The binder covers a stretch of β-strands and neighbouring loops on a DUF4178 domain-containing protein from Bacteroidota. This surface mixes aromatic and aliphatic side chains with polar groups, many of them acidic.

Target sequence: MKGEEIIGSCIGKPLYGGKIQSFVLNGELIDKINVTFLKFDKWIRIVSTDEITTVEHEDNSFDKINSYGDDEFFYPIEKIEIDFSDFKKYKGKELLKWKELVWKNDNKMSFGINLYFENDLNLIIHNETIPDNNNKYIFENNLPKDLIEK

Starting binder, a helical minibinder of 70 residues: MNPEEEELAEELIEKYIFQGKLEELFKRNGLEDDGDIREELIEEALAADDPEEALFILKRYLKRISRRRR

Co-folded model of the target and the binder:
């Protein structure tokens, strides 16, 4: 995993909100959860792809991030709770710890992260490489099949 | 896939694989020298049995590219 220091700096801080960046190709939505943004004291960017999970600071404005697309490759950004209403219960909750999600048969292959919040809330962000290579949310402490915490 | 969807898939494969749109996408995302992903995509798409499968492969790879944009 890349960015352990960055997600580690969020421990003890409340989650203020979140946004998703989707990917639209020629007017067709092909990836709903392409990139996840979470706001603690600062925005962080979380992505799982190519068997690696990466957390980075996101210092650019969302207006600037939206300017990266064109009419063929569009990257709309919306509040997570618009399509995932379960996300609302995490707002104002403190991050307590995190665990990387890795494949049980090769712990170097990373497919996501499990975020532990106060009040026994978990937010899992993980990549299902097969069939569609889509990212998913799980709003409870229930690990995806064949993934373990590292 | 119906015939209209198959024709659209063929058009998209021609555009992205054979007419250089994929190369343009790589440049826009700062990946102009990342030949491994591009070659992998082309090999898998050319091995596809029909245009529907080739389009599915293309979409999976474009998701990977869109996530690396930075």
């Amino acid at each position: 995993m890349k960015g352990e220091e960055i997600i580690g700096s969020c421990i003890g801080k409340p989650l203020y909100g979140g946004k998703i960046q989707s990917f639209v190709l020629n007017g067709e939505l092909i990836d709903k959860i392409n990139v996840t943004f979470l706001k603690f004291d600062k925005w962080i960017r979380i992505v799982s792809t190519d068997e690696i999970t990466t957390v980075e600071h996101e210092d650019n404005s969302f207006d600037k991030i939206n300017s990266y697309g064109d009419d063929e490759f569009f990257y709309p950004i919306e509040k997570i709770e618009i399509d995932f209403s379960d996300f609302k219960k995490y707002k104002g909750k403190e991050l307590l710890k995190w665990k990387e999600l890795v494949w049980k048969n090769d712990n170097k292959m990373s497919f996501g992260i499990n975020l532990y919040f106060e009040n026994d809330l978990n937010l899992i962000i993980h990549n299902e490489t097969i069939p569609d290579n889509n990212n998913k949310y799980i709003f409870e402490n229930n690990l995806p099949k064949d993934l373990i915490e590292k | 896939m119906n015939p209209e969807e198959e024709e659209l898939a063929e058009e998209l494969i021609e555009k992205y694989i054979f007419q250089g749109k994929l190369e343009e996408l790589f440049k826009r995302n700062g990946l102009e020298d990342d030949g491994d992903i591009r070659e992998e995509l082309i090999e898998e798409a050319l091995a596809a049995d029909d245009p529907e499968e080739a389009l599915f492969i293309l979409k999976r790879y474009l998701k990977r590219i869109s996530r690396r944009r930075r």

All structures and binding changes here are computed predictions, not observations. Every replacement is made in the binder, and each variant is compared with the baseline, the best design up to that point.

## Positions 16, 29, 63 and 70

The variant combining tyrosine 16 to tryptophan, asparagine 29 to glutamine, lysine 63 to threonine and arginine 70 to glutamine is predicted to lose affinity. In the baseline, Tyr16 rests on target Phe73, and Lys63 hydrogen-bonds to target Asn134 and the backbone of Ile30 and Asp132. Threonine is probably too short for that, but no reliable pose emerges and the cause stays open.

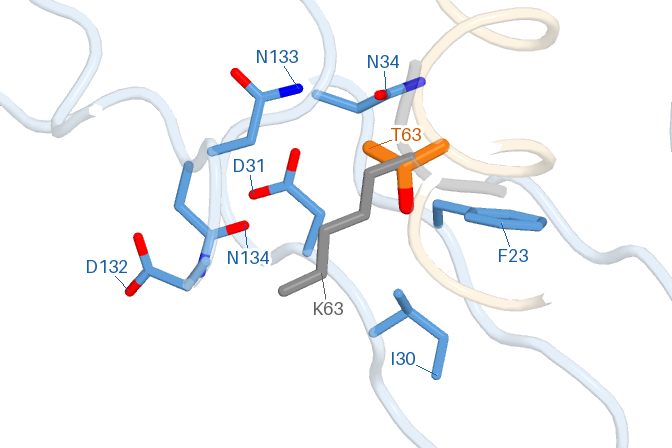
Lysine 63 to threonine near target Ile30, Asp132 and Asn134, with the old side chain gray, the new one orange and target residues blue. Here and below, any dashes link polar atoms that lie close in one sampled model; some don't hold up in repeat predictions, and the text doesn't count them.

## Position 66

With serine 66 to alanine introduced, predicted affinity falls. Ser66 sits against target Phe23 and Tyr75 and hydrogen-bonds to Asn34. Its hydroxyl may matter in this particular pose, though the variant cannot be placed with confidence.

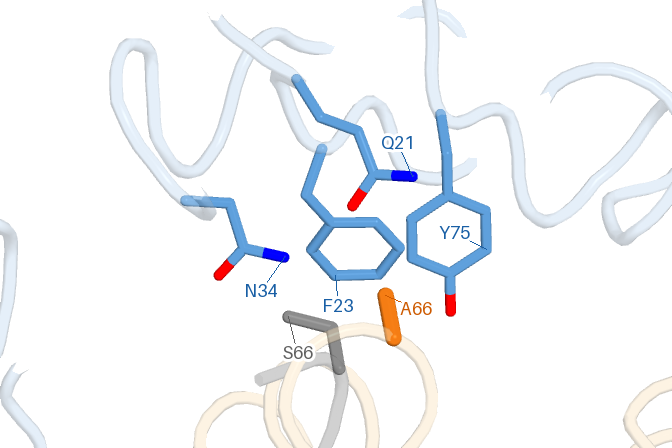
Serine 66 to alanine near target Phe23, Asn34 and Tyr75.

## Positions 25, 63, 68 and 70

Once leucine 25 to arginine, lysine 63 to isoleucine, arginine 68 to glutamine and arginine 70 to asparagine are introduced, the binder is expected to bind more loosely. Leu25 lies on target Phe73, and Arg68 forms a salt bridge with target Asp50. Changing these, or removing the amine of Lys63, could each contribute; the pose is uncertain.

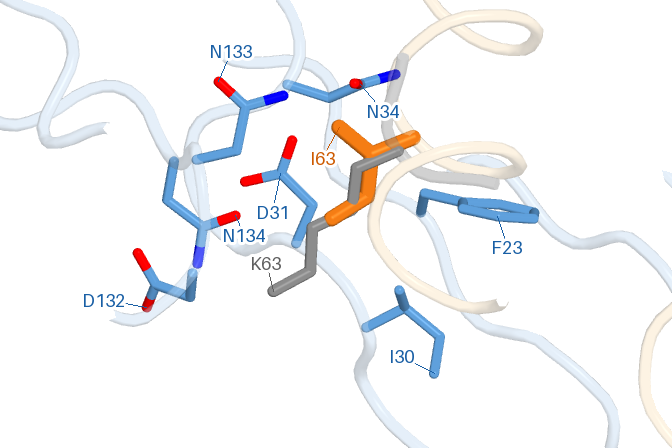
Lysine 63 to isoleucine near target Ile30, Asp31 and Asn134.

## Aspartate at 70

In the arginine 70 to aspartate variant, modelled binding is weaker than in the baseline. The terminal Arg70 only grazes target Asn60, and the variant has no dependable pose. A negative charge may be unwelcome near target Glu56 and Glu58.

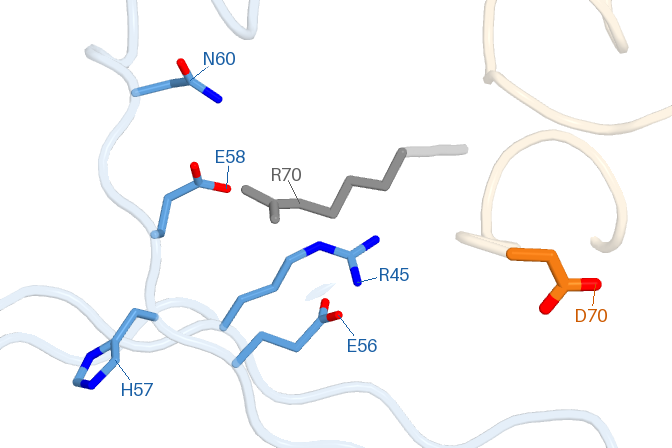
Arginine 70 to aspartate, laid onto the earlier pose, near target Glu56, Glu58 and Asn60.

## Glutamate at 70

The arginine 70 to glutamate variant is predicted to lose affinity. Its pose is also unresolved. Two acids of different lengths fare alike, suggesting that charge matters more than reach here.

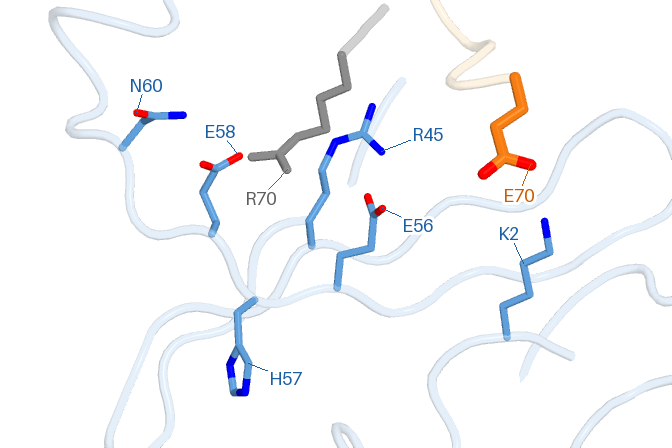
Arginine 70 to glutamate, laid onto the earlier pose, near target Arg45, Glu56 and Glu58.

## Position 46

With leucine 46 to aspartate introduced, computed affinity rises, and this variant becomes the baseline. Neither side chain, on helix 3, touches the target steadily. Elsewhere, binder Arg28 gains contact with target Phe73 while several helix 4 contacts lapse, which does not explain the improvement.

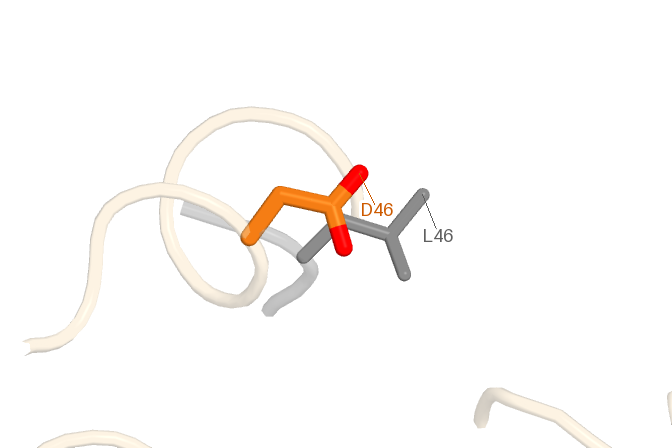
Leucine 46 to aspartate, with no target residue close enough to draw.

## Positions 15, 16, 63 and 67

Once lysine 15 to arginine, tyrosine 16 to histidine, lysine 63 to phenylalanine and arginine 67 to glutamine are introduced, the binder is expected to bind far more loosely. In the baseline, Lys15 and Tyr16 engage target Glu72, while Arg67 pairs with target Asp31 and hydrogen-bonds to Asn133. No convincing pose remains. Removing the charges at 63 and 67 beside an aspartate is a plausible cause, but it is not isolated.

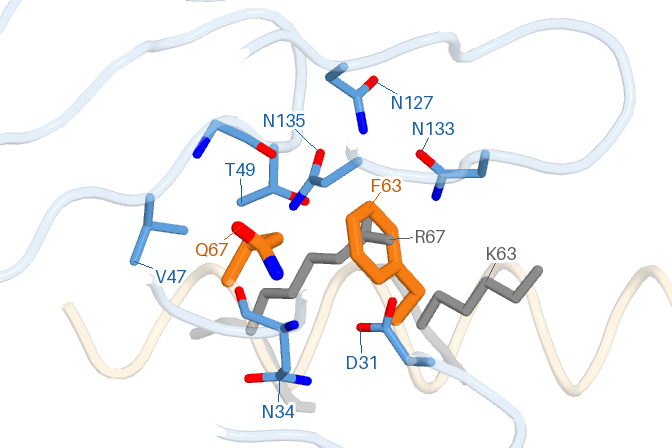
Arginine 67 to glutamine and lysine 63 to phenylalanine, laid onto the earlier pose, near target Asp31, Asn34 and Asn133.

## Positions 55, 61, 62 and 66

With leucine 55 to tyrosine, tyrosine 61 to phenylalanine, leucine 62 to glycine and serine 66 to glycine, modelled binding is stronger than in the baseline. All four are carried forward.

The pose shifts. Position 55, previously out of contact, now lies against target Leu25 and hydrogen-bonds to Glu28, while position 61 stays off the interface. Leu62 only brushed the target, and Ser66 touched target Phe23 and Asn34; the glycines instead make backbone hydrogen bonds, Gly62 to target Tyr75 and Gly66 to target Gln21. Glycine usually costs helix stability, but here it may let helix 4 approach more closely. No single replacement can be credited.

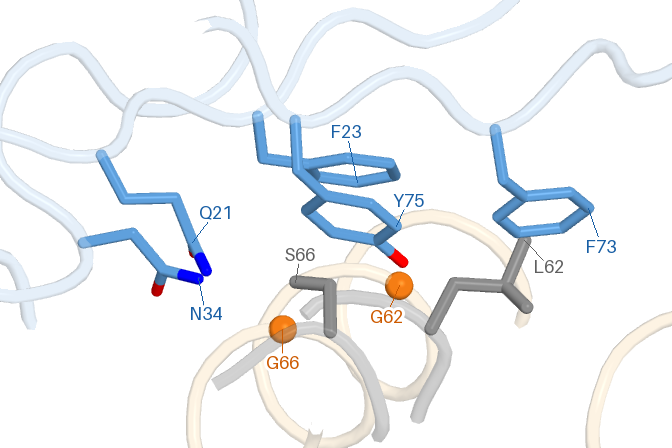
Serine 66 to glycine and leucine 62 to glycine, with the old binder laid onto the new pose, near target Gln21, Phe23 and Tyr75.

## Positions 59, 66, 67 and 69

The variant with lysine 59 to tryptophan, glycine 66 to threonine, arginine 67 to isoleucine and arginine 69 to phenylalanine is predicted to lose much affinity. Trp59 keeps the contact with target Ile30, and Phe69 is marginal. Thr66 adds contacts but gives up the backbone bond to target Gln21. Ile67 still touches target Val47 and Thr49, yet loses arginine's salt bridge to Asp31 and its hydrogen bonds. Greasy contacts seem a poor substitute for this polar network.

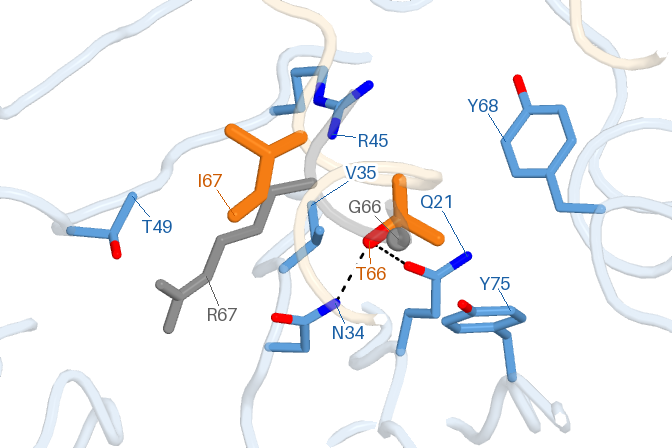
Arginine 67 to isoleucine and glycine 66 to threonine near target Gln21, Asn34 and Thr49.

## Threonine at 58

With leucine 58 to threonine introduced, computed affinity falls sharply. Leu58 lightly touches target Phe23, Leu25 and Phe73, and Thr58 actually packs against the last two, so lost contact is not the explanation. A small, polar, β-branched residue may suit neither this hydrophobic patch nor helix 4.

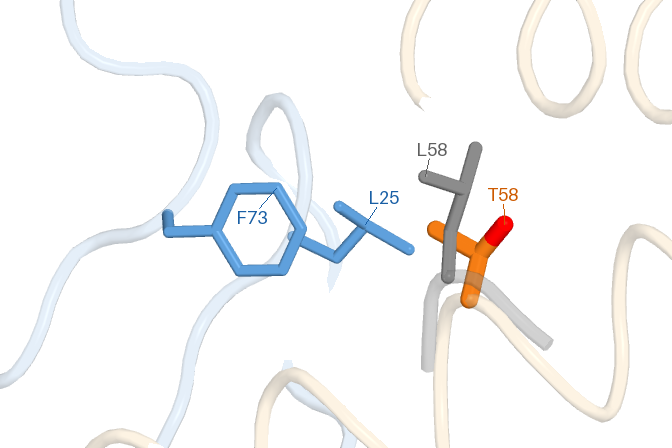
Leucine 58 to threonine beside target Leu25 and Phe73.

## Phenylalanine at 58

Once leucine 58 to phenylalanine is introduced, the binder is expected to bind more tightly, giving a new baseline. The ring only skims target Phe23 and Phe73, but binder Leu12 gains contact with target Leu25, and binder Arg28 with target Tyr68. Hydrophobic bulk here may help by positioning the surrounding helices.

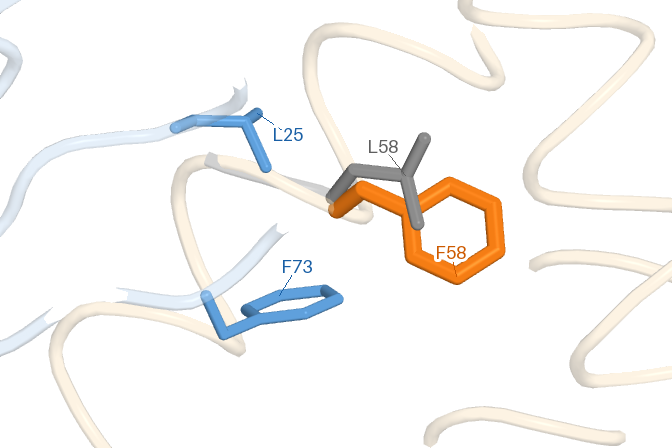
Leucine 58 to phenylalanine beside target Leu25 and Phe73.

## Position 12

In the leucine 12 to tryptophan variant, modelled binding is much weaker than in the baseline. Trp12, on helix 1, keeps leucine's contacts with target Leu25 and Glu72 and adds Asn26, but the distant Arg70 loses its salt bridge to target Glu56. The large ring may disturb how the binder sits.

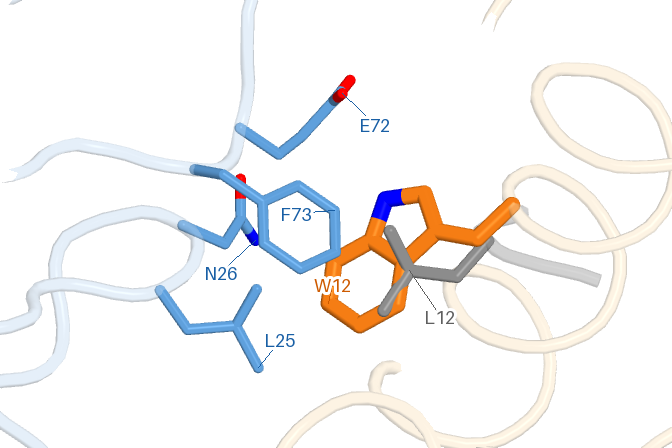
Leucine 12 to tryptophan near target Leu25, Asn26 and Glu72.

## Position 51

The proline 51 to leucine variant is predicted to keep about the same affinity and is not retained. This helix 4 position has no steady target contact either way. Binder Arg70 loses its pairing with target Glu56 but also escapes the like charge of target Arg45, so that salt bridge alone seems not to be decisive.

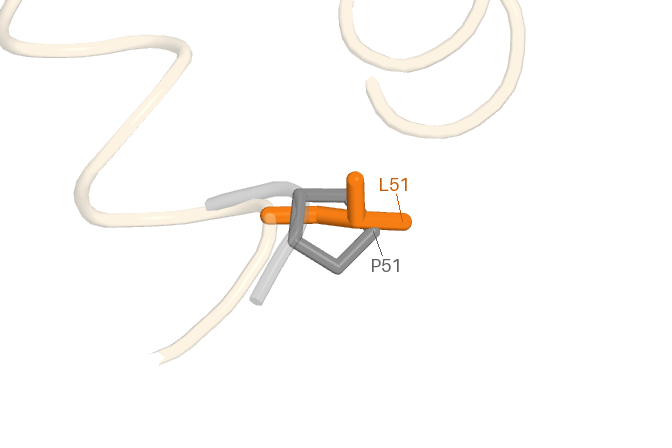
Proline 51 to leucine, with no target residue close enough to draw.

## Positions 5, 12, 55 and 59

With glutamate 5 to glutamine, leucine 12 to phenylalanine, tyrosine 55 to phenylalanine and lysine 59 to aspartate introduced, computed affinity falls steeply. The pose is uncertain. Gln5 should relieve repulsion from target Glu28, but Phe55 lacks the hydroxyl to bond with that glutamate, and Asp59 puts an acid nearby, where lysine lay on target Ile30. A ring at 12 may also contribute.

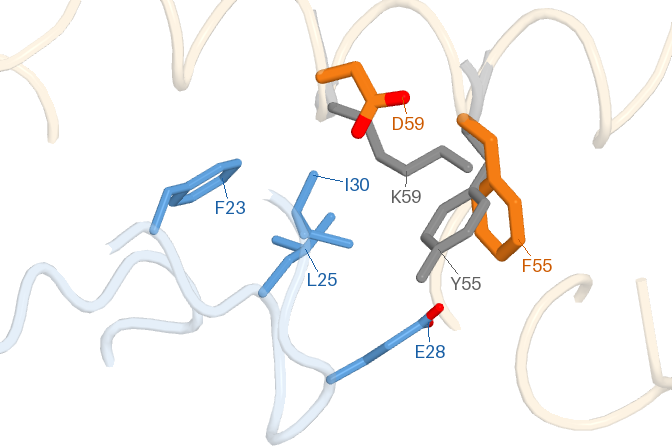
Lysine 59 to aspartate and tyrosine 55 to phenylalanine, laid onto the earlier pose, near target Leu25, Glu28 and Ile30.

## Positions 12, 62, 63 and 69

Once leucine 12 to lysine, glycine 62 to valine, lysine 63 to valine and arginine 69 to glutamate are introduced, the binder is expected to bind far more loosely. Without a trustworthy pose, several explanations stand. Lys12 brings charge to target Leu25, Val62 adds bulk where the backbone meets target Tyr75, and Val63 lacks lysine's hydrogen-bonding tip. Position 69, which touched target Asn66 and Tyr75, reverses its charge.

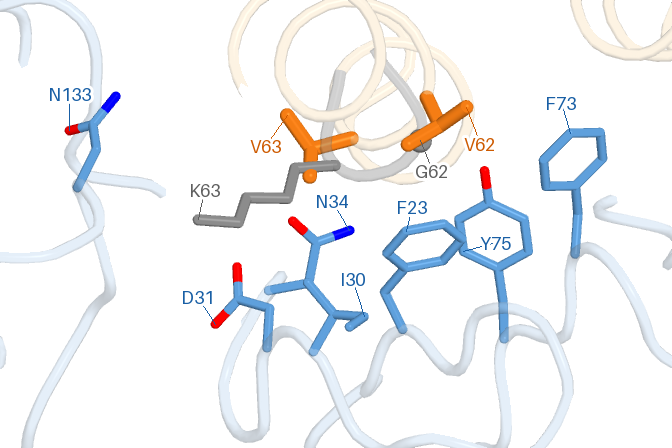
Lysine 63 to valine and glycine 62 to valine near target Asp31, Asn34 and Tyr75.

## Positions 11, 18, 64 and 68

With glutamate 11 to arginine, phenylalanine 18 to valine, arginine 64 to lysine and arginine 68 to leucine, modelled binding is stronger than in the baseline, and all four are kept. Glu11 had no steady contact, whereas Arg11 hydrogen-bonds to target Asn26 and forms a salt bridge with Glu72. The other positions touch the target little or not at all, before or after. Arg11 is the likeliest contributor, though it is not tested alone.

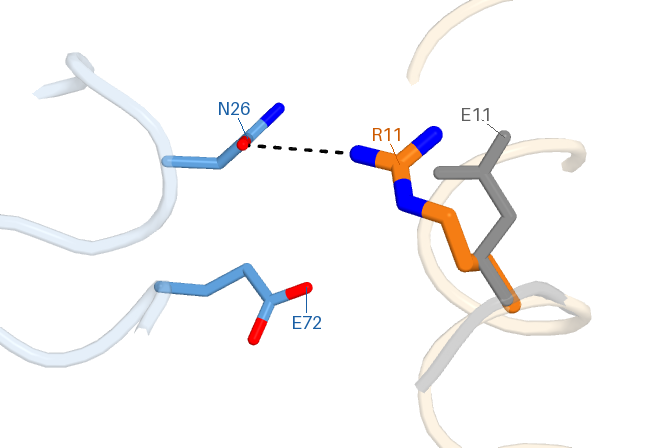
Glutamate 11 to arginine near target Asn26 and Glu72.

## Position 25

The leucine 25 to arginine variant is predicted to lose affinity. Arg25, on helix 2, keeps leucine's contact with target Phe73, bonds to its backbone and adds a salt bridge to Asp71. However, binder Arg69 and Arg70 lose contacts with target Tyr75 and Lys64, respectively. The new polar bonds may not repay the cost of placing a charge against an aromatic patch.

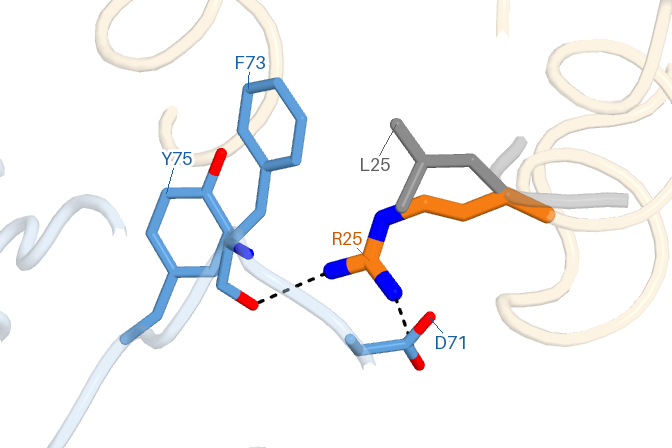
Leucine 25 to arginine near target Asp71 and Phe73.

## Position 43

With glutamate 43 to arginine introduced, computed affinity holds about steady, and the baseline stays. Neither residue, on helix 3, makes steady contact with the target. Positive charge apparently needs a partner within reach to help.

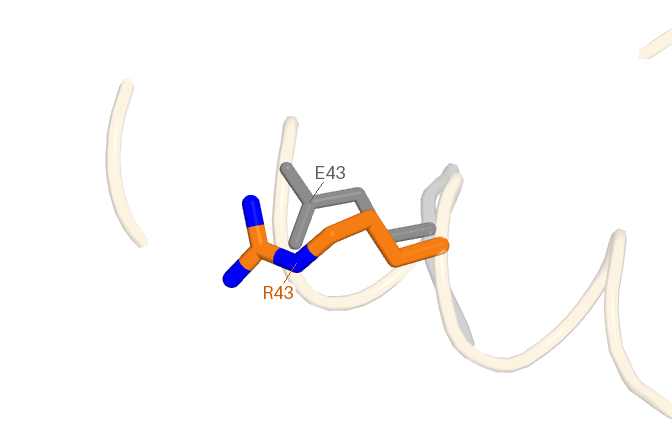
Glutamate 43 to arginine, with no target residue close enough to draw.

## Lysine at 66

Once glycine 66 to lysine is introduced, the binder is expected to bind much more loosely. Lys66 presses against target Gln21 and Tyr75, and its backbone bonds to target Arg45 instead of Gln21. Binder Arg11 loses its salt bridge to target Glu72, and binder Arg69 approaches the like charge of target Arg45. As with threonine, a side chain here seems to disrupt the close fit.

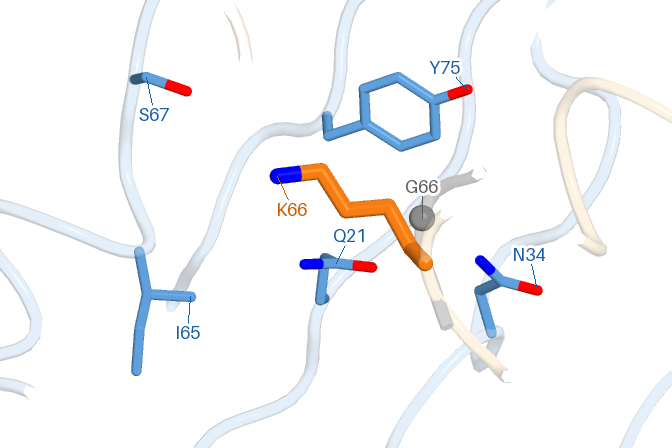
Glycine 66 to lysine near target Gln21, Asn34 and Tyr75.

## What this target favors

The best design is the variant that introduces Arg11, Val18, Lys64 and Leu68, on top of Asp46, Tyr55, Phe58, Phe61, Gly62 and Gly66. It is predicted to bind far better than the start, with a confidently modelled interface.

Final binder: MNPEEEELAERLIEKYIVQGKLEELFKRNGLEDDGDIREELIEEADAADDPEEAYFIFKRFGKKIGRLRR

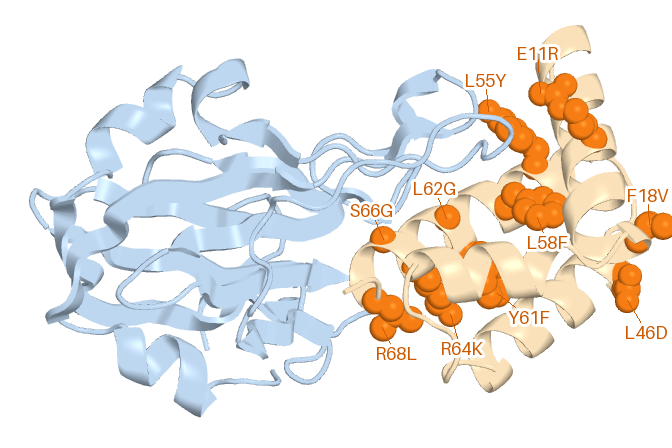
The final complex, with the target pale blue, the binder pale orange and side chains that differ from the start as orange spheres.

The predictions favor a binder whose helix 4 lies close to the target, with glycines at 62 and 66 offering backbone bonds to target Tyr75 and Gln21. Beside them, Lys63 and Arg67 supply long, positive, hydrogen-bonding side chains for the region around target Asp31 and Asn34, although these two are only ever replaced in combination with others.

The target's hydrophobic patch at Phe23, Leu25 and Phe73 suits leucines at binder positions 12 and 25 and phenylalanine at 58. At its rim, binder Tyr55 bonds to target Glu28, while binder Arg11, Lys15, Tyr16 and Arg28 engage the acidic loop at target Asp71 and Glu72.

The predictions disfavor added bulk at binder positions 12 and 66, threonine at 58, arginine at 25 and, at least in the starting pose, an acid at 70. They also caution against judging by contacts alone: several variants add contacts and still lose predicted affinity.